# Substitutions in a minibinder against phosphoribosyl-ATP diphosphatase

The target was phosphoribosyl-ATP diphosphatase.

Target sequence: MKSLLADVAGFHQVCDLPVLAKPQFVPERAALRSALLAEECQETVDALARGDMEKIADGLADVIYVAIGTALEFGIPLERVWAEVHRSNMAKVDPVTGKVVKRSDGKVLKPEGWTPPDVLGALAVED

Starting binder sequence: SPYDDPETLGQFLRAYLAIVRDEPERFARAGVRILEYLRARVSDPGLRARISATIAEIEAIARR

In silico complex, binder last:
């Protein structure tokens, strides 16, 4: 995660694109980043529908690149947010079986004490 | 939602229109879909009307 963030931040710097230190909603950038993300996601979905492995790989890298760029432009501490999402996902593992347990209808069962990702806490940088 | 603020919504809509005007073949169809999603999340009728007007403008650009 950290090396990908540094790569994209370096690219933003040479392009004079924003890199914010603290979370902030920027409506004009939301318009652009929405357009870019929608495009890359659609191209990847199309490649998946065709079974085009080269375009799938390129599309996935582009989606990740644009997603990281979006986090940088909005001052999102993506490494912290990722850690909370990953923790919450891995916390679904049942400690007895070592696996995620599913109900008969496919719904994921969460062990007692499971908590959702604390995204707001991750966005709260410093007091 | 920050889009319930008229100034915030206006900044977004104007910026998106500029993107579509610059590259209509690339962004017009996606713009309509994004704005339809946004409109469904905004309850104020005046703000919804502004979004609807922007969708119509994008569609007109795409027909050129």
């Amino acid at each position: 995660m950290k090396s990908l963030l540094a790569d994209v931040a370096g690219f933003h710097q040479v392009c004079d694109l924003p890199v914010l230190a603290k979370p902030q909603f920027v409506p004009e950038r939301a318009a652009l980043r929405s357009a870019l993300l929608a495009e890359e996601c659609q191209e990847t979905v199309d490649a998946l529908a065709r079974g085009d492995m080269e375009k799938i790989a390129d599309g996935l890298a582009d989606v990740i690149y644009v997603a990281i760029g979006t986090a940088l432009e909005f001052g999102i501490p993506l490494e912290r947010v990722w850690a909370e999402v990953h923790r919450s996902n891995m916390a679904k593992v049942d400690p007895v079986t070592g696996k995620v347990v599913k109900r008969s209808d496919g719904k994921v069962l969460k062990p007692e004490g499971w908590t959702p990702p604390d995204v707001l806490g991750a966005l709260a940088v410093e007091d | 939602s920050p889009y319930d603020d008229p100034e915030t919504l206006g900044q977004f809509l104007r910026a998106y229109l500029a993107i579509v005007r610059d590259e209509p073949e690339r962004f017009a169809r996606a713009g309509v879909r994004i704005l339809e999603y946004l409109r469904a999340r905004v309850s104020d009728p005046g703000l919804r009307a502004r979004i609807s007007a922007t969708i119509a403008e994008i569609e007109a650009i795409a027909r050129r």

All structures and outcomes here came from computation, not from measurement.

## 1. Q11N and R26F

The design carrying Q11N and R26F ranked lower than the starting sequence, which remained the running best. Binder Q11, on the first helix, had rested against target P27 and E28, while binder R26, on the second, had formed a salt bridge with target E39. The variant could not be placed reliably. Shortening one side chain or removing the other's charge could each explain that.

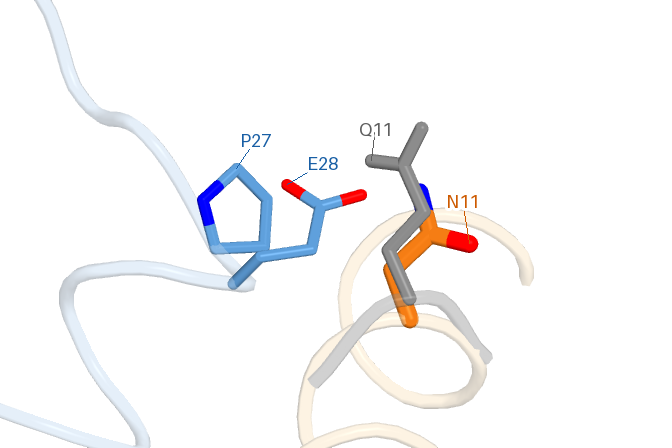
Q11N is shown with the old side chain in gray, the new one in orange, and target P27 and E28 in blue. Throughout, dashed lines are the polar contacts of just the one model drawn; the text counts only contacts that most of the models share.

## 2. F12E and Y16V

Together, F12E and Y16V were predicted to weaken binding and were dropped. The binder's two rings had covered target A30, A31 and A35, and no dependable binding geometry emerged without them. Alanines offer a low, nonpolar surface, probably a poor match for charged glutamate and hard for a short valine to reach.

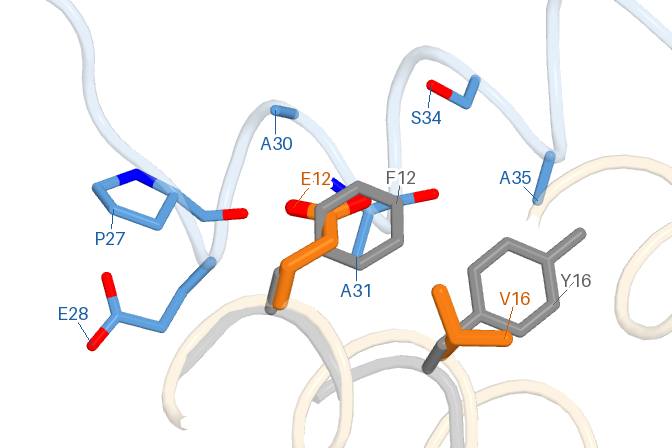
F12E and Y16V are overlaid on the earlier pose, near target A30, A31 and A35.

## 3. R26M

Predicted affinity was lower with R26M alone, so arginine stayed. Methionine is also long and flexible, but it has no charge to pair with target E39. The binder's position became uncertain, suggesting that the salt bridge helped to anchor it.

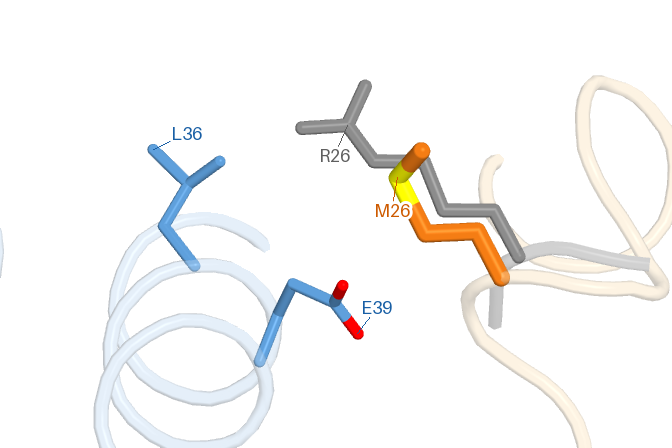
R26M is shown beside target L36 and E39.

## 4. F12P

F12P ranked lower and was discarded. The binder's phenylalanine had lain against target A30 and A31, whereas the proline variant gave no trustworthy contacts. Proline removes both the aromatic surface and a backbone hydrogen bond donor, so it may have disturbed the first helix as well as the interface.

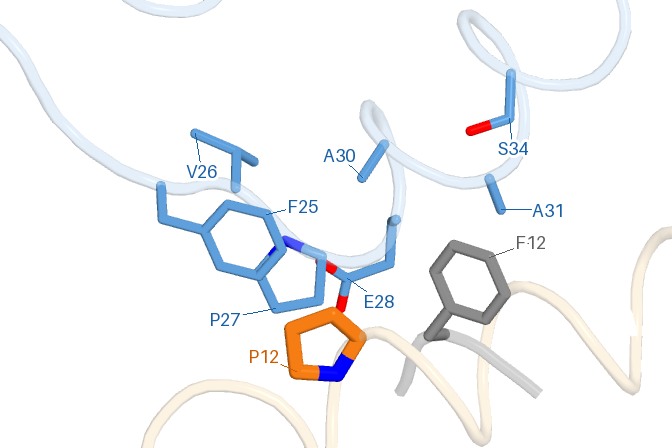
F12P is overlaid on the earlier pose, with target P27, A30 and A31 among its neighbors.

## 5. Y3D

The substitution Y3D was predicted to weaken binding and was not kept. Y3, in the binder's N-terminal loop, had leaned on target F25. With aspartate, the complex was poorly defined, plausibly because a small, charged side chain is an unsuitable partner for a phenyl ring.

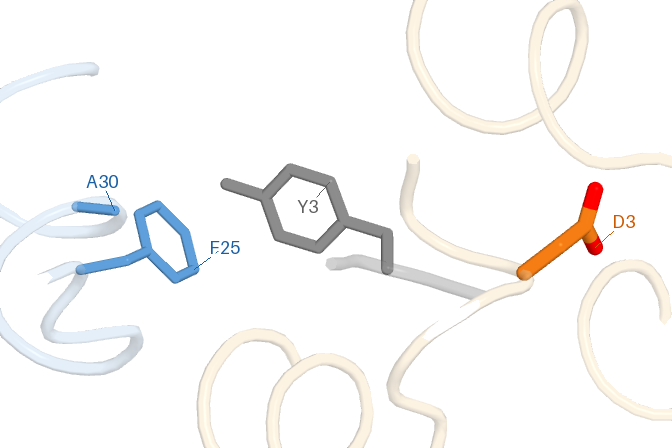
Y3D is laid onto the earlier pose beside target F25 and A30.

## 6. F27M

With F27M, the design ranked below the running best and was set aside. Binder F27 had contacted target A35, but where methionine would sit was unclear. Both residues are hydrophobic, so the ring's shape or rigidity may have mattered.

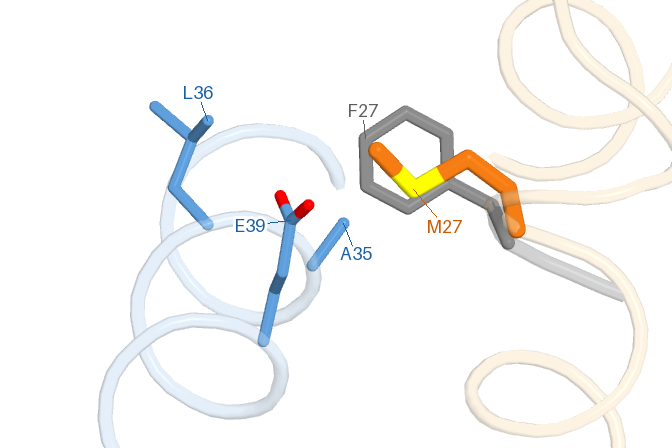
F27M appears with target A35, L36 and E39.

## 7. F12H and Y16S

Combining F12H with Y16S lowered predicted affinity, and neither was retained. Smaller, more polar residues replaced the rings over target A30, A31 and A35, leaving no convincing arrangement of the two proteins. Lost nonpolar coverage was a likely cause, although the two effects could not be separated.

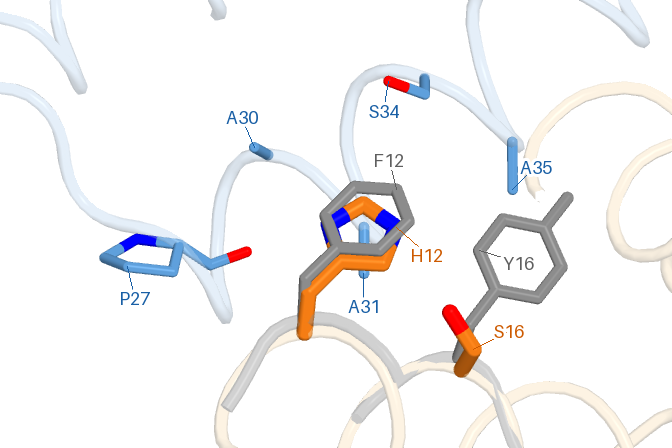
F12H and Y16S are drawn near target A30, A31 and A35.

## 8. Q11L and F27Y

Q11L plus F27Y ranked lower, leaving the running best unchanged. The original contacts, binder Q11 with target P27 and E28 and binder F27 with target A35, gave way to an uncertain model. Leucine removed a polar group beside an acid, and tyrosine added one near a nonpolar surface. Either might have been unfavorable.

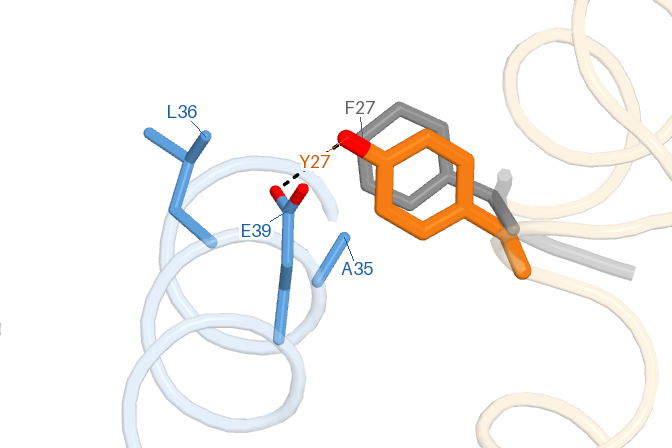
F27Y is shown alongside target A35, L36 and E39.

## 9. T8V

T8V left predicted affinity about the same and was not adopted. Like threonine, valine on the binder's first helix touched target F25 and P27. The two have nearly the same branched shape, so the hydroxyl apparently contributed little.

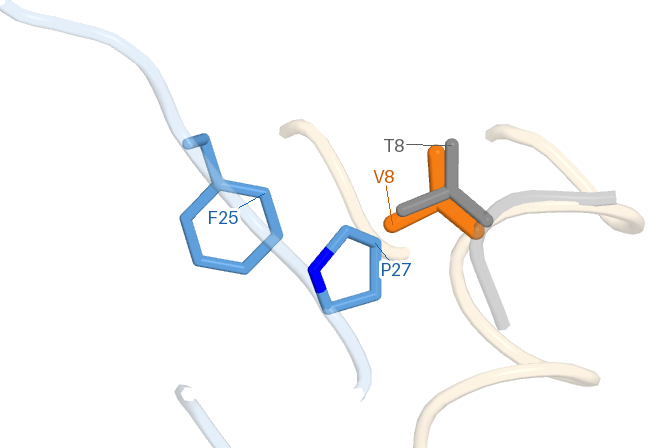
T8V is drawn next to target F25 and P27.

## 10. Y3W

Predicted affinity fell with Y3W, so tyrosine was retained. Its contact with target F25 had no reliable counterpart in the variant. Aromatic character alone seemed insufficient here, perhaps because the larger indole fitted poorly.

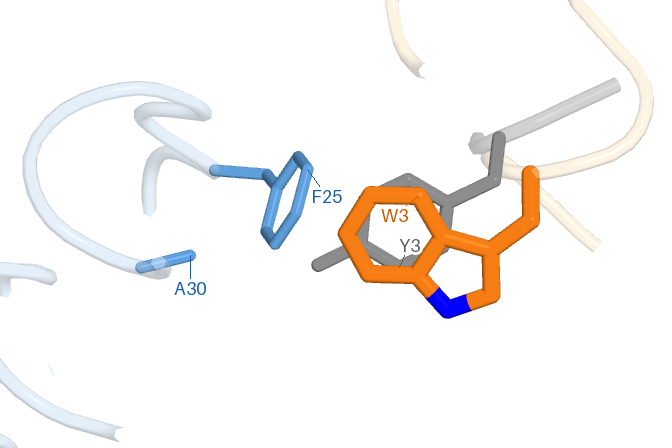
Y3W appears beside target F25 and A30.

## 11. T8L

The T8L design ranked lower and went no further. Threonine and valine had both fitted against target F25 and P27, but leucine left the docking in doubt. This site may prefer a compact side chain that branches close to the backbone.

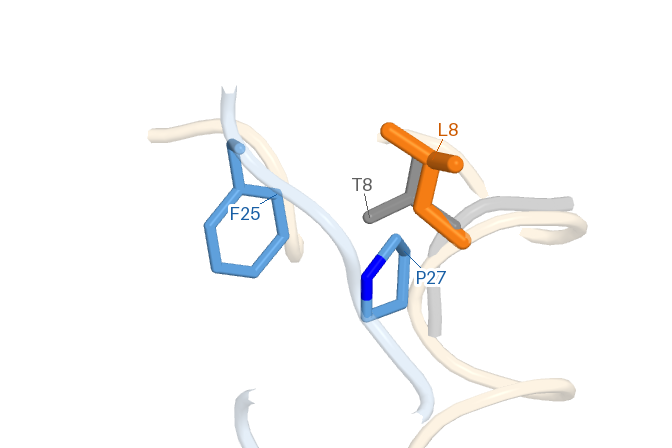
T8L is shown with target F25 and P27.

## 12. Y16L and R26F

Y16L and R26F were jointly predicted to weaken binding, and both were dropped. The binder lost its ring over target A31 and A35 and its charge opposite target E39, and no clear pose remained. Given design 3, the missing charge might have been enough, so leucine's own effect was unresolved.

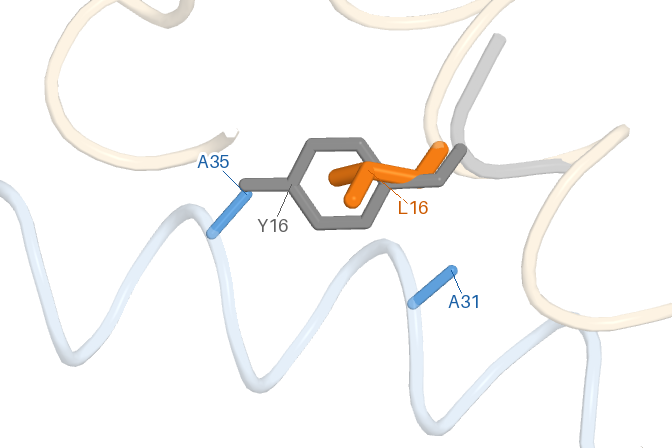
Y16L is drawn with target A31 and A35.

## 13. Y16T and F27I

Pairing Y16T with F27I gave lower predicted affinity, so the starting sequence remained the running best. Both binder rings had met target A35, while their replacements could not be located with confidence. These smaller, beta-branched residues may have covered less surface, and threonine also tends to destabilize helices.

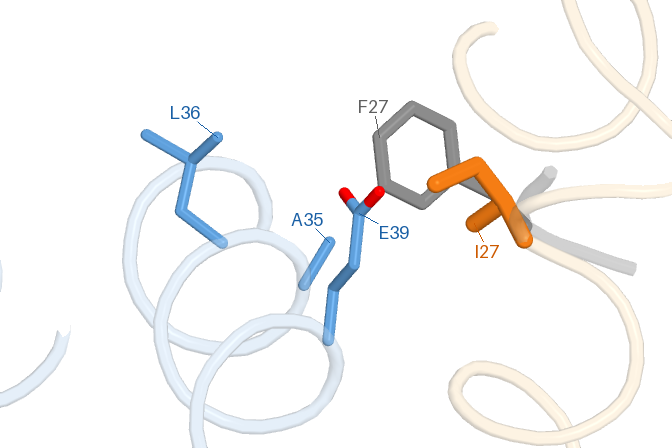
F27I is shown near target A35, L36 and E39.

## 14. Q11R and Y16F

Q11R with Y16F was predicted to strengthen binding greatly, and this design became the running best. Binder R11 kept the contacts with target P27 and E28 and added a salt bridge to E28. Binder F16 covered target A31 and A35 as tyrosine had, and the unchanged binder F12 now also reached target P27.

The new charge pair offered an appealing explanation, since arginine can lay its long stem along a surface while its tip meets a carboxylate. However, removing a hydroxyl beside the alanines could also have helped, and neither substitution was tested alone.

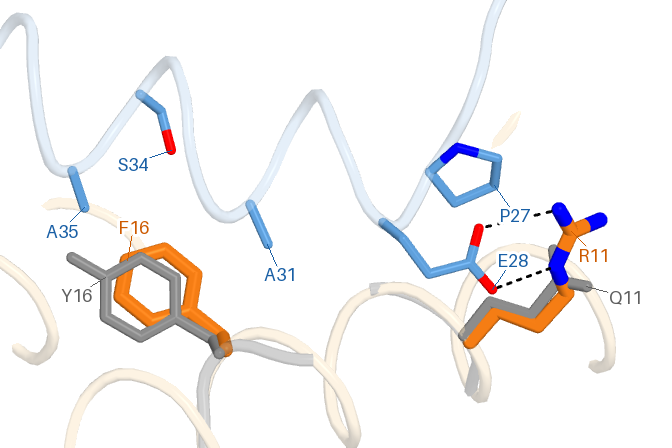
Q11R and Y16F appear with target P27, E28, A31, S34 and A35.

## 15. P6A and F12Y

Adding P6A and F12Y left the ranking essentially unchanged, and the pair was not carried forward. Binder position 6 made no consistent target contact as either proline or alanine. Binder Y12 touched target P27, A30 and A31 just as phenylalanine had, in keeping with the neutral result.

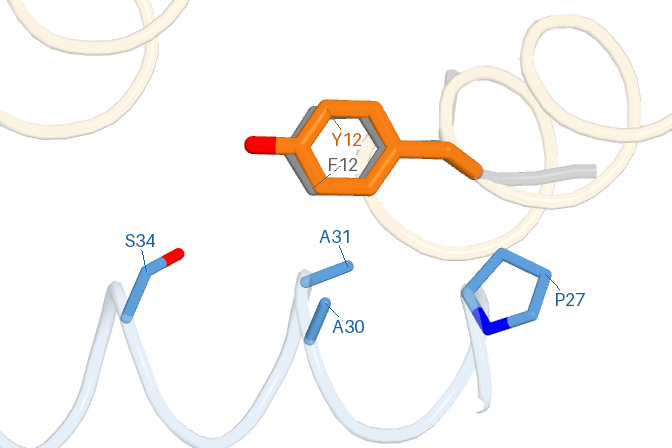
F12Y is drawn beside target P27, A30, A31 and S34.

## 16. P6A and F16W

The design with P6A and F16W ranked higher and became the running best. Binder W16 met the same target residues as phenylalanine, A31 and A35, but its broader ring may have covered them more fully. Binder A6 still lacked a steady target contact, though it could have affected the start of the first helix. This comparison alone could not divide the credit.

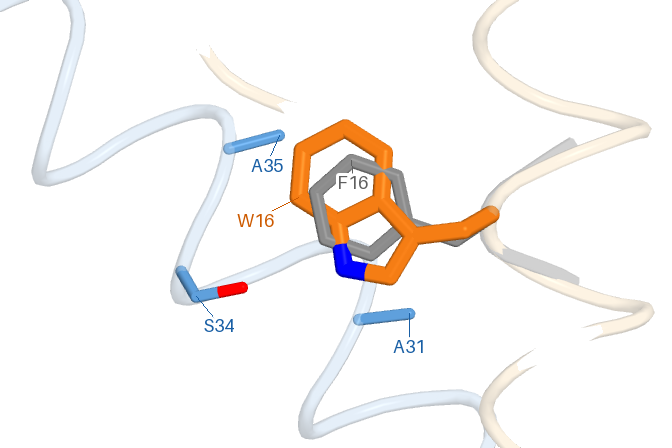
F16W is shown with target A31, S34 and A35.

## 17. F12Y

F12Y raised predicted affinity and joined the running best. The binder's ring contacted target P27, A30 and A31 both before and after, so the contacts did not explain the gain. This sequence differed from design 15 only in having W16 instead of F16, suggesting that Y12 worked better alongside tryptophan.

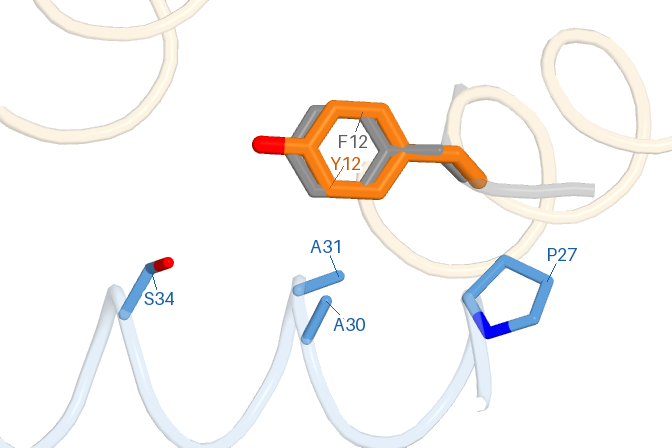
F12Y appears next to target P27, A30, A31 and S34.

## 18. R26K and R33F

Predicted affinity was far lower with R26K and R33F, and neither was kept. Binder K26 still touched target E39 but formed no salt bridge, perhaps because lysine lacks arginine's reach and broad hydrogen-bonding tip. Binder R33 had only grazed target A38, and F33 had no persistent contact. The lost bridge was a plausible cause, but an effect of R33F could not be excluded.

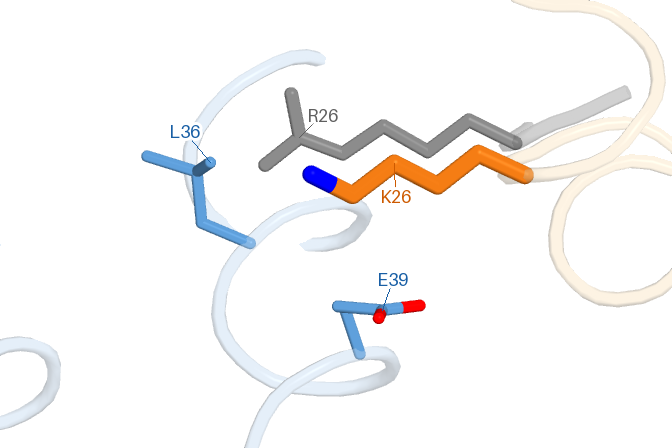
R26K is drawn with target L36 and E39.

## The final design and what the predictions favored

Design 17 was the best overall, ranking far higher than the start and carrying P6A, Q11R, F12Y and Y16W.

Final binder sequence: SPYDDAETLGRYLRAWLAIVRDEPERFARAGVRILEYLRARVSDPGLRARISATIAEIEAIARR

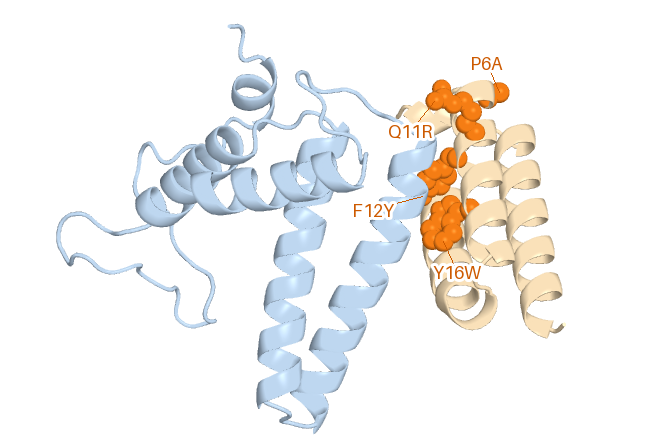
The final complex is shown with the target in pale blue, the binder in pale orange, and side chains that differ from the start as orange spheres.

The predictions favored aromatic rings over the target's alanine-rich helical face, with an arginine at either end. Binder Y12 covered target P27, A30 and A31, binder W16 covered target A31 and A35, and binder F27 also met target A35. On the flanks, binder R11 and R26 formed salt bridges with target E28 and E39, respectively.

Near target F25, the preferred binder residues were tyrosine at position 3 and a compact threonine or valine at position 8. Binder P2, A15, I19 and I34 also lined the interface but were never varied.

Among single substitutions in the binder, the predictions disfavored aspartate or tryptophan at 3, leucine at 8, proline at 12, and methionine at 26 or 27. Largely on the evidence of paired substitutions, they also argued against giving up the large rings at 12 and 16 or replacing R26, even with lysine.